The target is type-1 glutamine synthetase 1 (glnA1) from Dictyostelium discoideum.

Target sequence: PRNSLQRAIDRLKNKFGISLKGSFEEEFYLIKKGDNNNSSVASLLNSIEKLDHGTFANYHSLDCYGDILEKITNALEEQGLPIEQLLSESGSGQFEITIDYTDIMEACDRHIIVRQTINSIASYNGYIATFIPKPFDGLVGSGCHAHLSLWDTNDSNLTPDANGECGLSLVNQFFIGGLLKHSKSLTALFNTTPNSYKRLKPFYWSGCNVSWGLDNKESFIRIPSSPFSATDGCSNFEIKTIDHTSNPYLAMAGIIHAGFDGIENSIAPPPPTSLFDQSVLNNQLIPSNFEDAIQSLKENHYLCENIGNDISNAFIHVKLAENKILKELSDDDQILKLLELF

Starting nanobody, numbered sequentially along its chain: QLQLVESGGGLVQAGGSLRLSCTASGFTYTMGWFRQGPGKEREFVAYISWSGKSTYYADSVKGRFTISRDNAKNTLYLQMNSLKSEDTAVYYCAASITYYGSHLWSEGKYDYWGKGTRVTVSS

Folding the sequences together gives this model.
């Protein structure tokens, strides 16, 4: 898979002189190990501190977890991983960490280290860190959002254009057009378990609409704005659906080949959407289950051939078998099994 | 709605010492002190990490000021020794509930601010 990503990087660079930089927003829950073995989903949920009394919930989550969060950040910095930020997310006991953006191969390598470090530090200090996409039905899911930008051979950011749609250059719009064209197939690479699809629901801000737009949290592609977007354009774009069940190297190889198709064939994306534009919500959704996503990938000969037919075939075979096994488990037993993996 | 309350300001002769305190109503990652002298822009003084292990000082106060915190009391301190007339300013406590990896001397990295406490250093 890492070699497949390197081929994709080289292909984009050789044809168009473009390189990709990015970072991941790593969302996860911290669960304190109880005196009574955390052997059920209910016991795990009881171990998460809930603050639903009209108080400052993000503030209380940080107050309870300050020591473990500092140990995590210190460990990452000691390993040379430049943390951009860590903050409390919407769910009780949920956090997000972002590492400074860099070239995309290194960003993927850093993603692996971040997850390993968080898991190790949590375990050593009496916690379970979980990256499961939807561990608790009543709480917000966990994503692994990718922020990406296109750069030329002079290390200049090609993504922004203040005069372009949503503040983006035309080449970046074509990249997005390719991403949207291939979005259903990419979902198989991004969201590889039955649990993933419990998170990918309309109105959950998971990005399940095959659309794009400025600050649109319901779109597959969100364009983050800044105070300077009107004068400088928007510096990056965000893919919202990716979760931690993905192999980052395969997911990113798929992204690059999809975007390559968009640029090579000048595929304009559809008009952008806003969060509340009902007239545009007739757009297609990404697949609602893994079987439909993987079928779309199987039929996508372009992505499979460029990723590598042997790699694509192995991925499809293994993930279908894994999904079958997981679907035989009760919802709770699936969560307990996934805790071993994510 | 984190609240930061500074105390300890006052009038002090040059060469003297003063200790500022800032009590936070809850958890903070980074805490810092900024100051604004008469007719000047607000400037960075010092910051301290949650554990107290990482501290930084503006060059103008390095060696004379010491920042510390007591997490059991949610209180930040600034011990100011060898005070000079140019240290006259309103001193502001600042805090962040977001961890930032760099540029912690920038005001934009701090989410919450106290109302300030005045320090006047007489000659």

Every structure and binding outcome here is computed rather than measured.

## Variant 1

First up is F27->L/Y47->S/K53->G, predicted to bind as poorly as the starting design. Neither nanobody settles into a reliable position on the target, so there are no contacts to compare. The start remains the current lead.

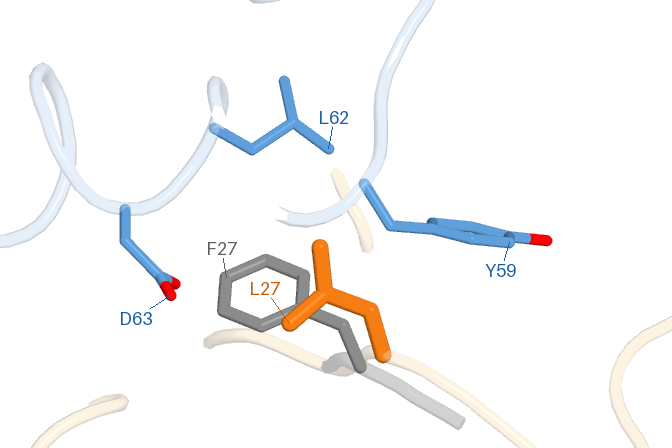
F27->L near target Y59, L62 and D63, with the old binder laid onto the new pose, the old side chain in gray, the new in orange and target residues in blue. Each close-up shows one of several predicted models, with close polar atoms joined by dashes; the text follows the consensus of the predictions, so the two can differ.

## Variant 2

Should the binder carry Y29->W/K109->D, its predicted affinity stays just as poor. A larger aromatic ring and a reversed charge still give no dependable placement, and both are dropped.

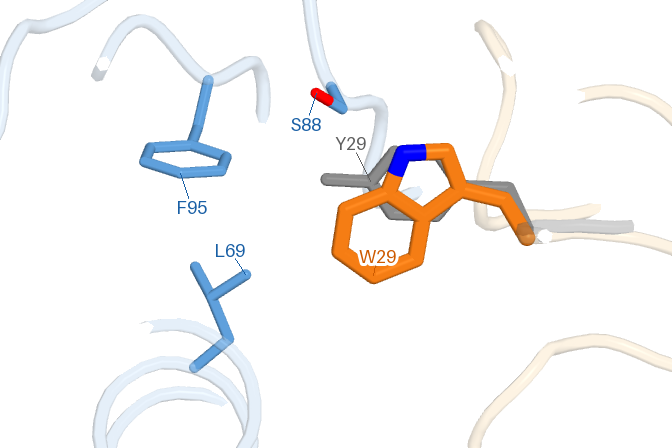
Y29->W near target L69, S88 and F95, with the old binder laid onto the new pose.

## Variant 3

Modelled binding after Y47->S/Y100->R/G108->D remains comparably poor. With two added charges, the nanobody's position is still unresolved, and the current lead stays.

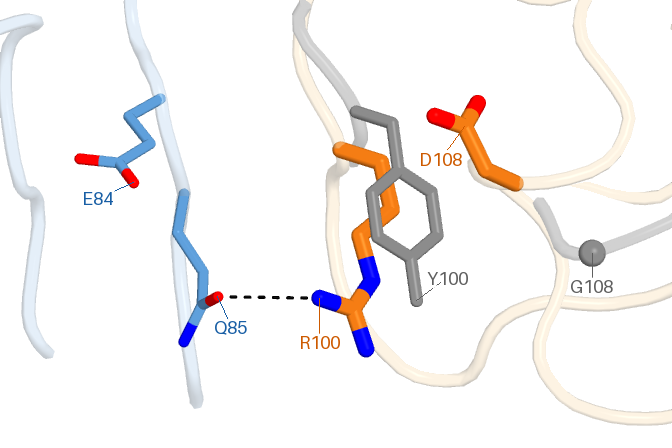
Y100->R/G108->D with target E84 and Q85.

## Variant 4

With Y47->S alone, predicted affinity seems no different from the current lead's. Shrinking this framework tyrosine is not enough to define an interface, so the mutation is set aside.

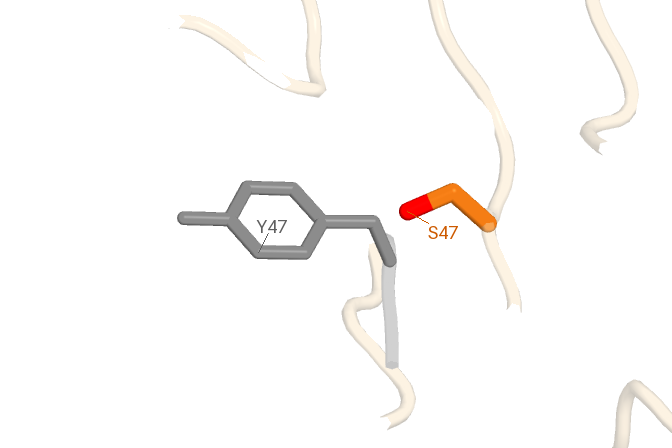
Y47->S, with no target residue close enough to draw.

## Variant 5

The change is F27->Y/Y29->W/Y47->S/T98->V, and the predicted effect is a tighter hold. A credible interface appears. Binder Y27 lies against target Y59, L62, D63 and G66, all in helices. Binder W29 nestles among target leucines L62, L69 and L86, a greasy patch suited to its broad ring, while binder V98 meets target L87. The new S47 makes no lasting contact.

Two of these mutations have appeared before without helping, and none can take sole credit here. All four carry forward in the current lead.

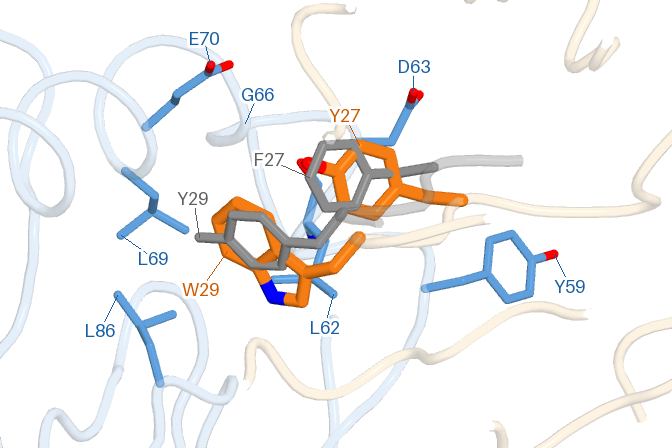
F27->Y/Y29->W with target Y59, L62, D63, G66, L69, E70 and L86.

## Variant 6

Next is Y27->F/Y100->R/G108->D, predicted to bind more loosely than the current lead. The variant removes a hydroxyl at binder position 27, replaces the ring resting on target Q85 with a flexible, charged chain, and adds an acid at a position without steady contact. Its placement becomes uncertain, leaving the cause open, and it is discarded.

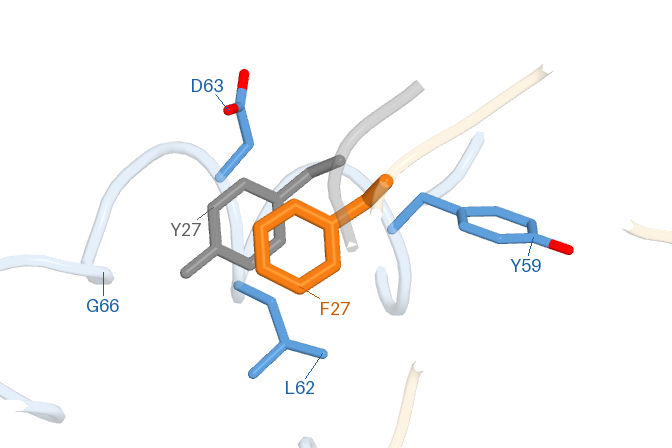
Y27->F with target Y59, L62, D63 and G66.

## Variant 7

If the binder carries Y27->F/W29->Y/Y100->T, its affinity is expected to fall. Three contacting side chains shrink together, including those against the target's leucine patch and Q85, and no reliable binding position remains. Lost packing surface is a plausible reason. The current lead stands.

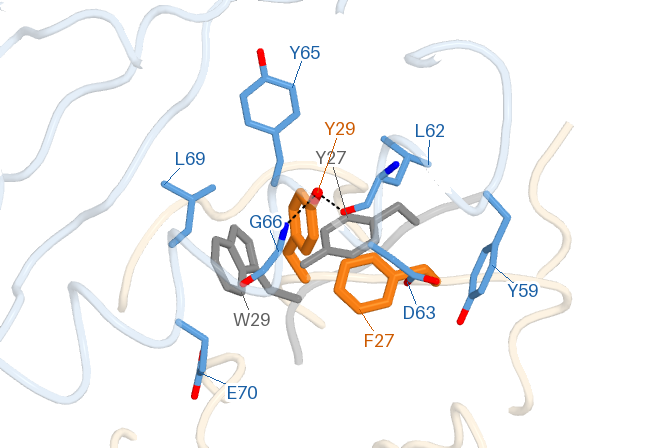
Y27->F/W29->Y with target Y59, L62, D63, Y65, G66, L69 and E70.

## Variant 8

Predicted binding after Y27->L/Y99->L/G101->H deteriorates. In the current lead, binder Y99 presses against target T73, I83 and L86, hydrogen-bonds to target E77, and pairs its backbone with that of target L86. Binder G101 forms backbone hydrogen bonds with target strand-edge neighbors I83 and E84.

Leucines may not replace the two rings, and histidine may crowd the backbone pairing, but the variant cannot be placed well enough to tell. None of the three is kept.

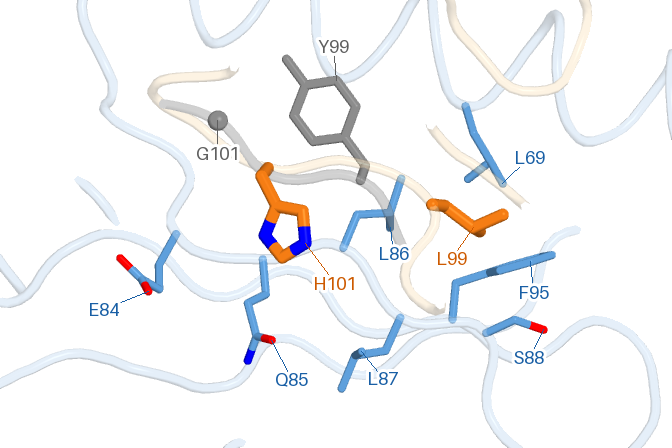
Y99->L/G101->H with target L69, E84 through S88, and F95.

## Variant 9

For W50->R/K53->G/S102->R/K109->D, computed affinity appears far higher than the current lead's. Binder W50 touches target G66 and hydrogen-bonds to D67, whereas R50 forms a salt bridge with target E70. A positive charge suits this acidic helix and may explain the gain. The other three new residues make no steady contact, though indirect contributions are possible.

Elsewhere, binder L2 and the G26 backbone pick up target Y59, and binder Y27 hydrogen-bonds to the backbone of target G66. Binder S51 lets go of target E70, and binder W29 of target L86. All four mutations join the current lead.

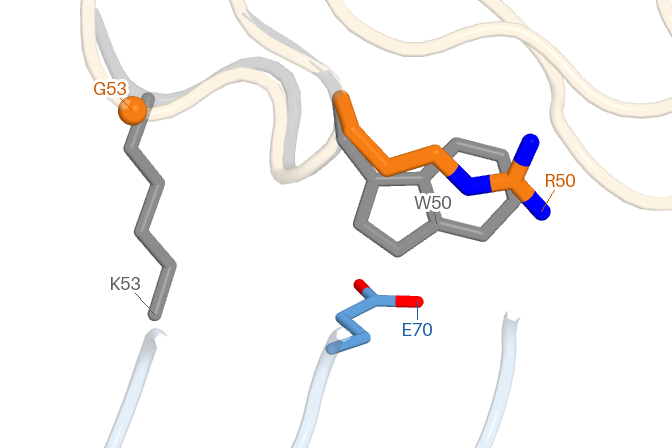
W50->R/K53->G with target E70, the old binder laid onto the new pose.

## Variant 10

Here the change is G26->H/W29->Y, and the modelled hold is looser. Binder H26 trades glycine's backbone hydrogen bond to target Y59 for packing against target Y59 and D63 and a hydrogen bond to D63. The backbone of binder Q1 now bonds to target Y59.

However, binder Y29 reaches only target L62, where tryptophan also covers L69 and E70. The binder also loses its R50 salt bridge, I97's packing against target Y59 and Y99's against target L86. These losses seem to outweigh the gains, and the pair is dropped.

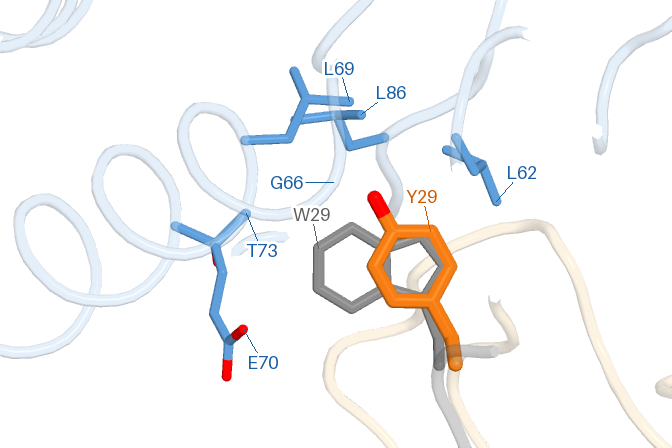
W29->Y with target L62, G66, L69, E70, T73 and L86.

## Variant 11

Next comes Y27->F/I97->M, predicted to bind slightly more tightly. Binder F27 stays against target L62 and G66 but lacks the hydroxyl for hydrogen bonds to target E70 and the G66 backbone. Binder M97 keeps target L62 and loses Y59. The contacts do not explain the small gain, but this becomes the current lead.

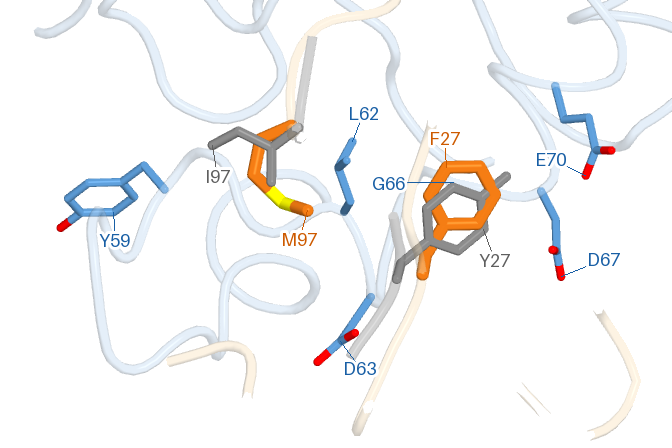
Y27->F/I97->M with target Y59, L62, D63, G66, D67 and E70.

## Variant 12

Should the binder carry Y99->L alone, its predicted affinity falls sharply. The nanobody no longer has a dependable position. Leucine cannot reproduce tyrosine's hydrogen bond to target E77, and its branched shape probably fits target T73, I83 and L86 less well than a flat ring. The binder keeps Y99.

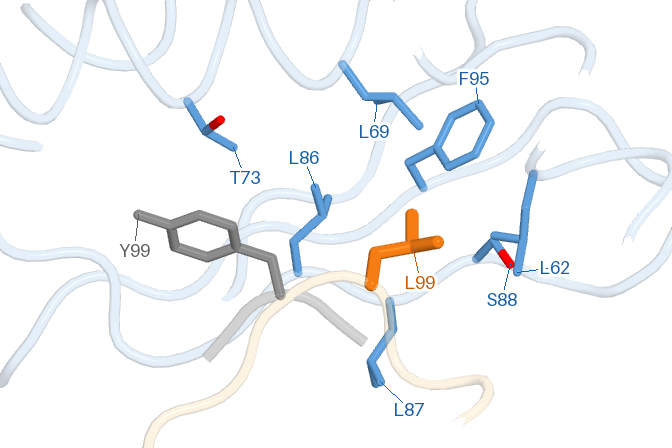
Y99->L with target L62, L69, T73, L86, L87, S88 and F95.

## Variant 13

Modelled binding after M97->I/H103->Y/W105->T improves. Binder I97 touches target N58, Y59 and L62, where methionine reaches only L62, and the backbone of binder F27 gains a hydrogen bond to target Y59. Binder positions 103 and 105 make no lasting contact before or after. The branched isoleucine may fit this helical surface better, although it is not tested alone. All three mutations carry forward.

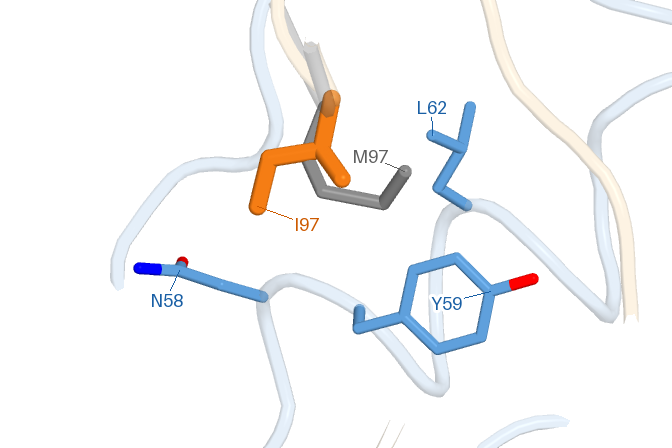
M97->I with target N58, Y59 and L62.

## Variant 14

With the reversal Y103->H, predicted affinity seems about the same as the current lead's. Neither side chain steadily engages the target, suggesting that the previous gain owes more to binder position 97 or 105. Binder I97 also loses target N58 at little apparent cost. The current lead retains Y103.

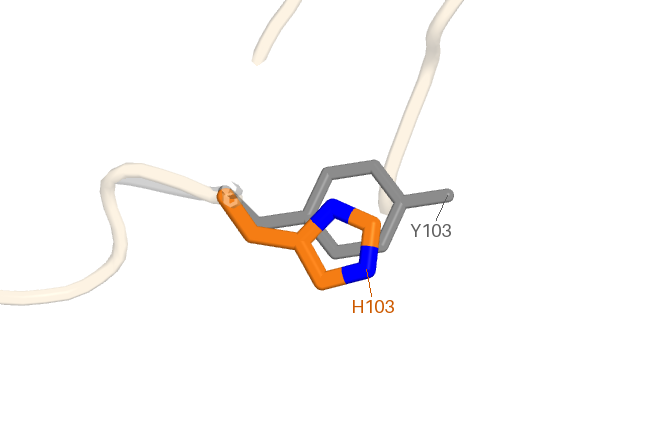
Y103->H, with no target residue near enough to show.

## Variant 15

The change is Y100->E, and the predicted hold is far looser. Binder E100 hydrogen-bonds to target Q85 in place of tyrosine's packing, and binder V98 now touches Q85 too. Two backbone hydrogen bonds disappear, from binder F27 to target D63 and from binder G101 to target I83. Losing the ring, or placing an acid near target E84, may unsettle the interface. The mutation is dropped.

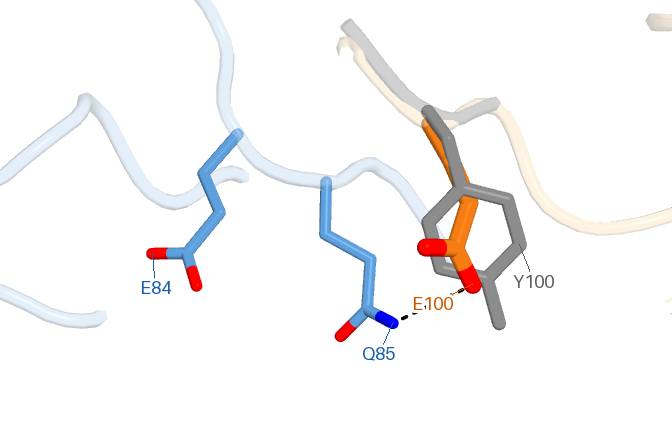
Y100->E with target E84 and Q85.

## Variant 16

Now take W29->K/Y99->L, predicted to bind far more loosely than the current lead. A charged lysine replaces the ring covering target L62, L69 and E70, and the tyrosine bonded to target E77 is removed. No reliable placement survives. Because Y99->L is already very damaging alone, lysine's share is unknown. Neither is kept.

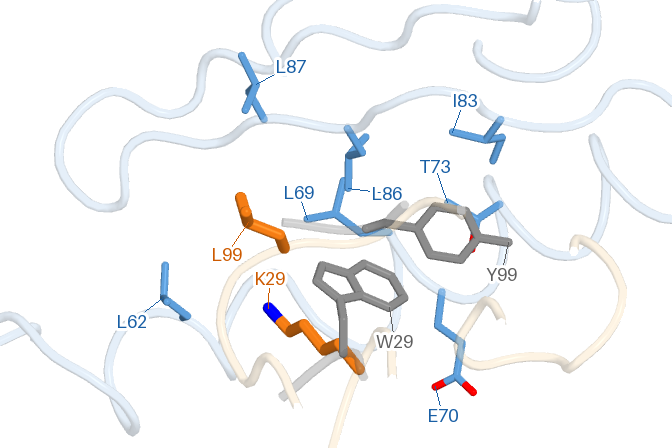
W29->K/Y99->L with target L62, L69, E70, T73, I83, L86 and L87.

## What the predictions favor

The best design overall is variant 13, with a confidently modelled interface and far better predicted binding than the start. It carries Y29->W/Y47->S/W50->R/K53->G/T98->V/S102->R/H103->Y/W105->T/K109->D.

Final sequence: QLQLVESGGGLVQAGGSLRLSCTASGFTWTMGWFRQGPGKEREFVASISRSGGSTYYADSVKGRFTISRDNAKNTLYLQMNSLKSEDTAVYYCAASIVYYGRYLTSEGDYDYWGKGTRVTVSS

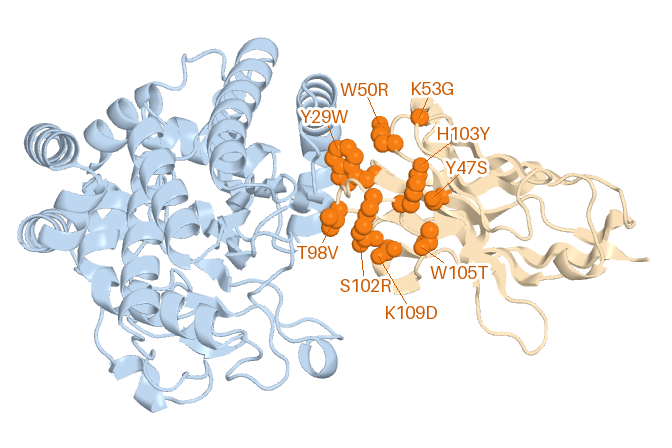
The final complex, with the target in pale blue, the binder in pale orange and side chains that differ from the start as orange spheres.

Against the target's helices, the predictions favor hydrophobic packing beside a complementary charge. That means phenylalanine or tyrosine at binder position 27 over target L62 and G66, tryptophan at 29 over target L62, L69 and E70, and arginine at 50 paired with target E70. Binder L2 and I97 add aliphatic contacts with target Y59. These preferences are inferred from contacts and combined mutations.

Along the target's strand, they favor binder V98 against target L87, Y99 reaching target T73, E77, I83 and L86, and Y100 against target Q85, with binder Y99 and G101 supplying backbone pairing. The two tyrosines have the clearest support, since leucine at 99 or glutamate at 100 is enough to weaken predicted binding greatly. Avoid those mutations, and be wary of shrinking binder W29 or adding bulk at binder G101.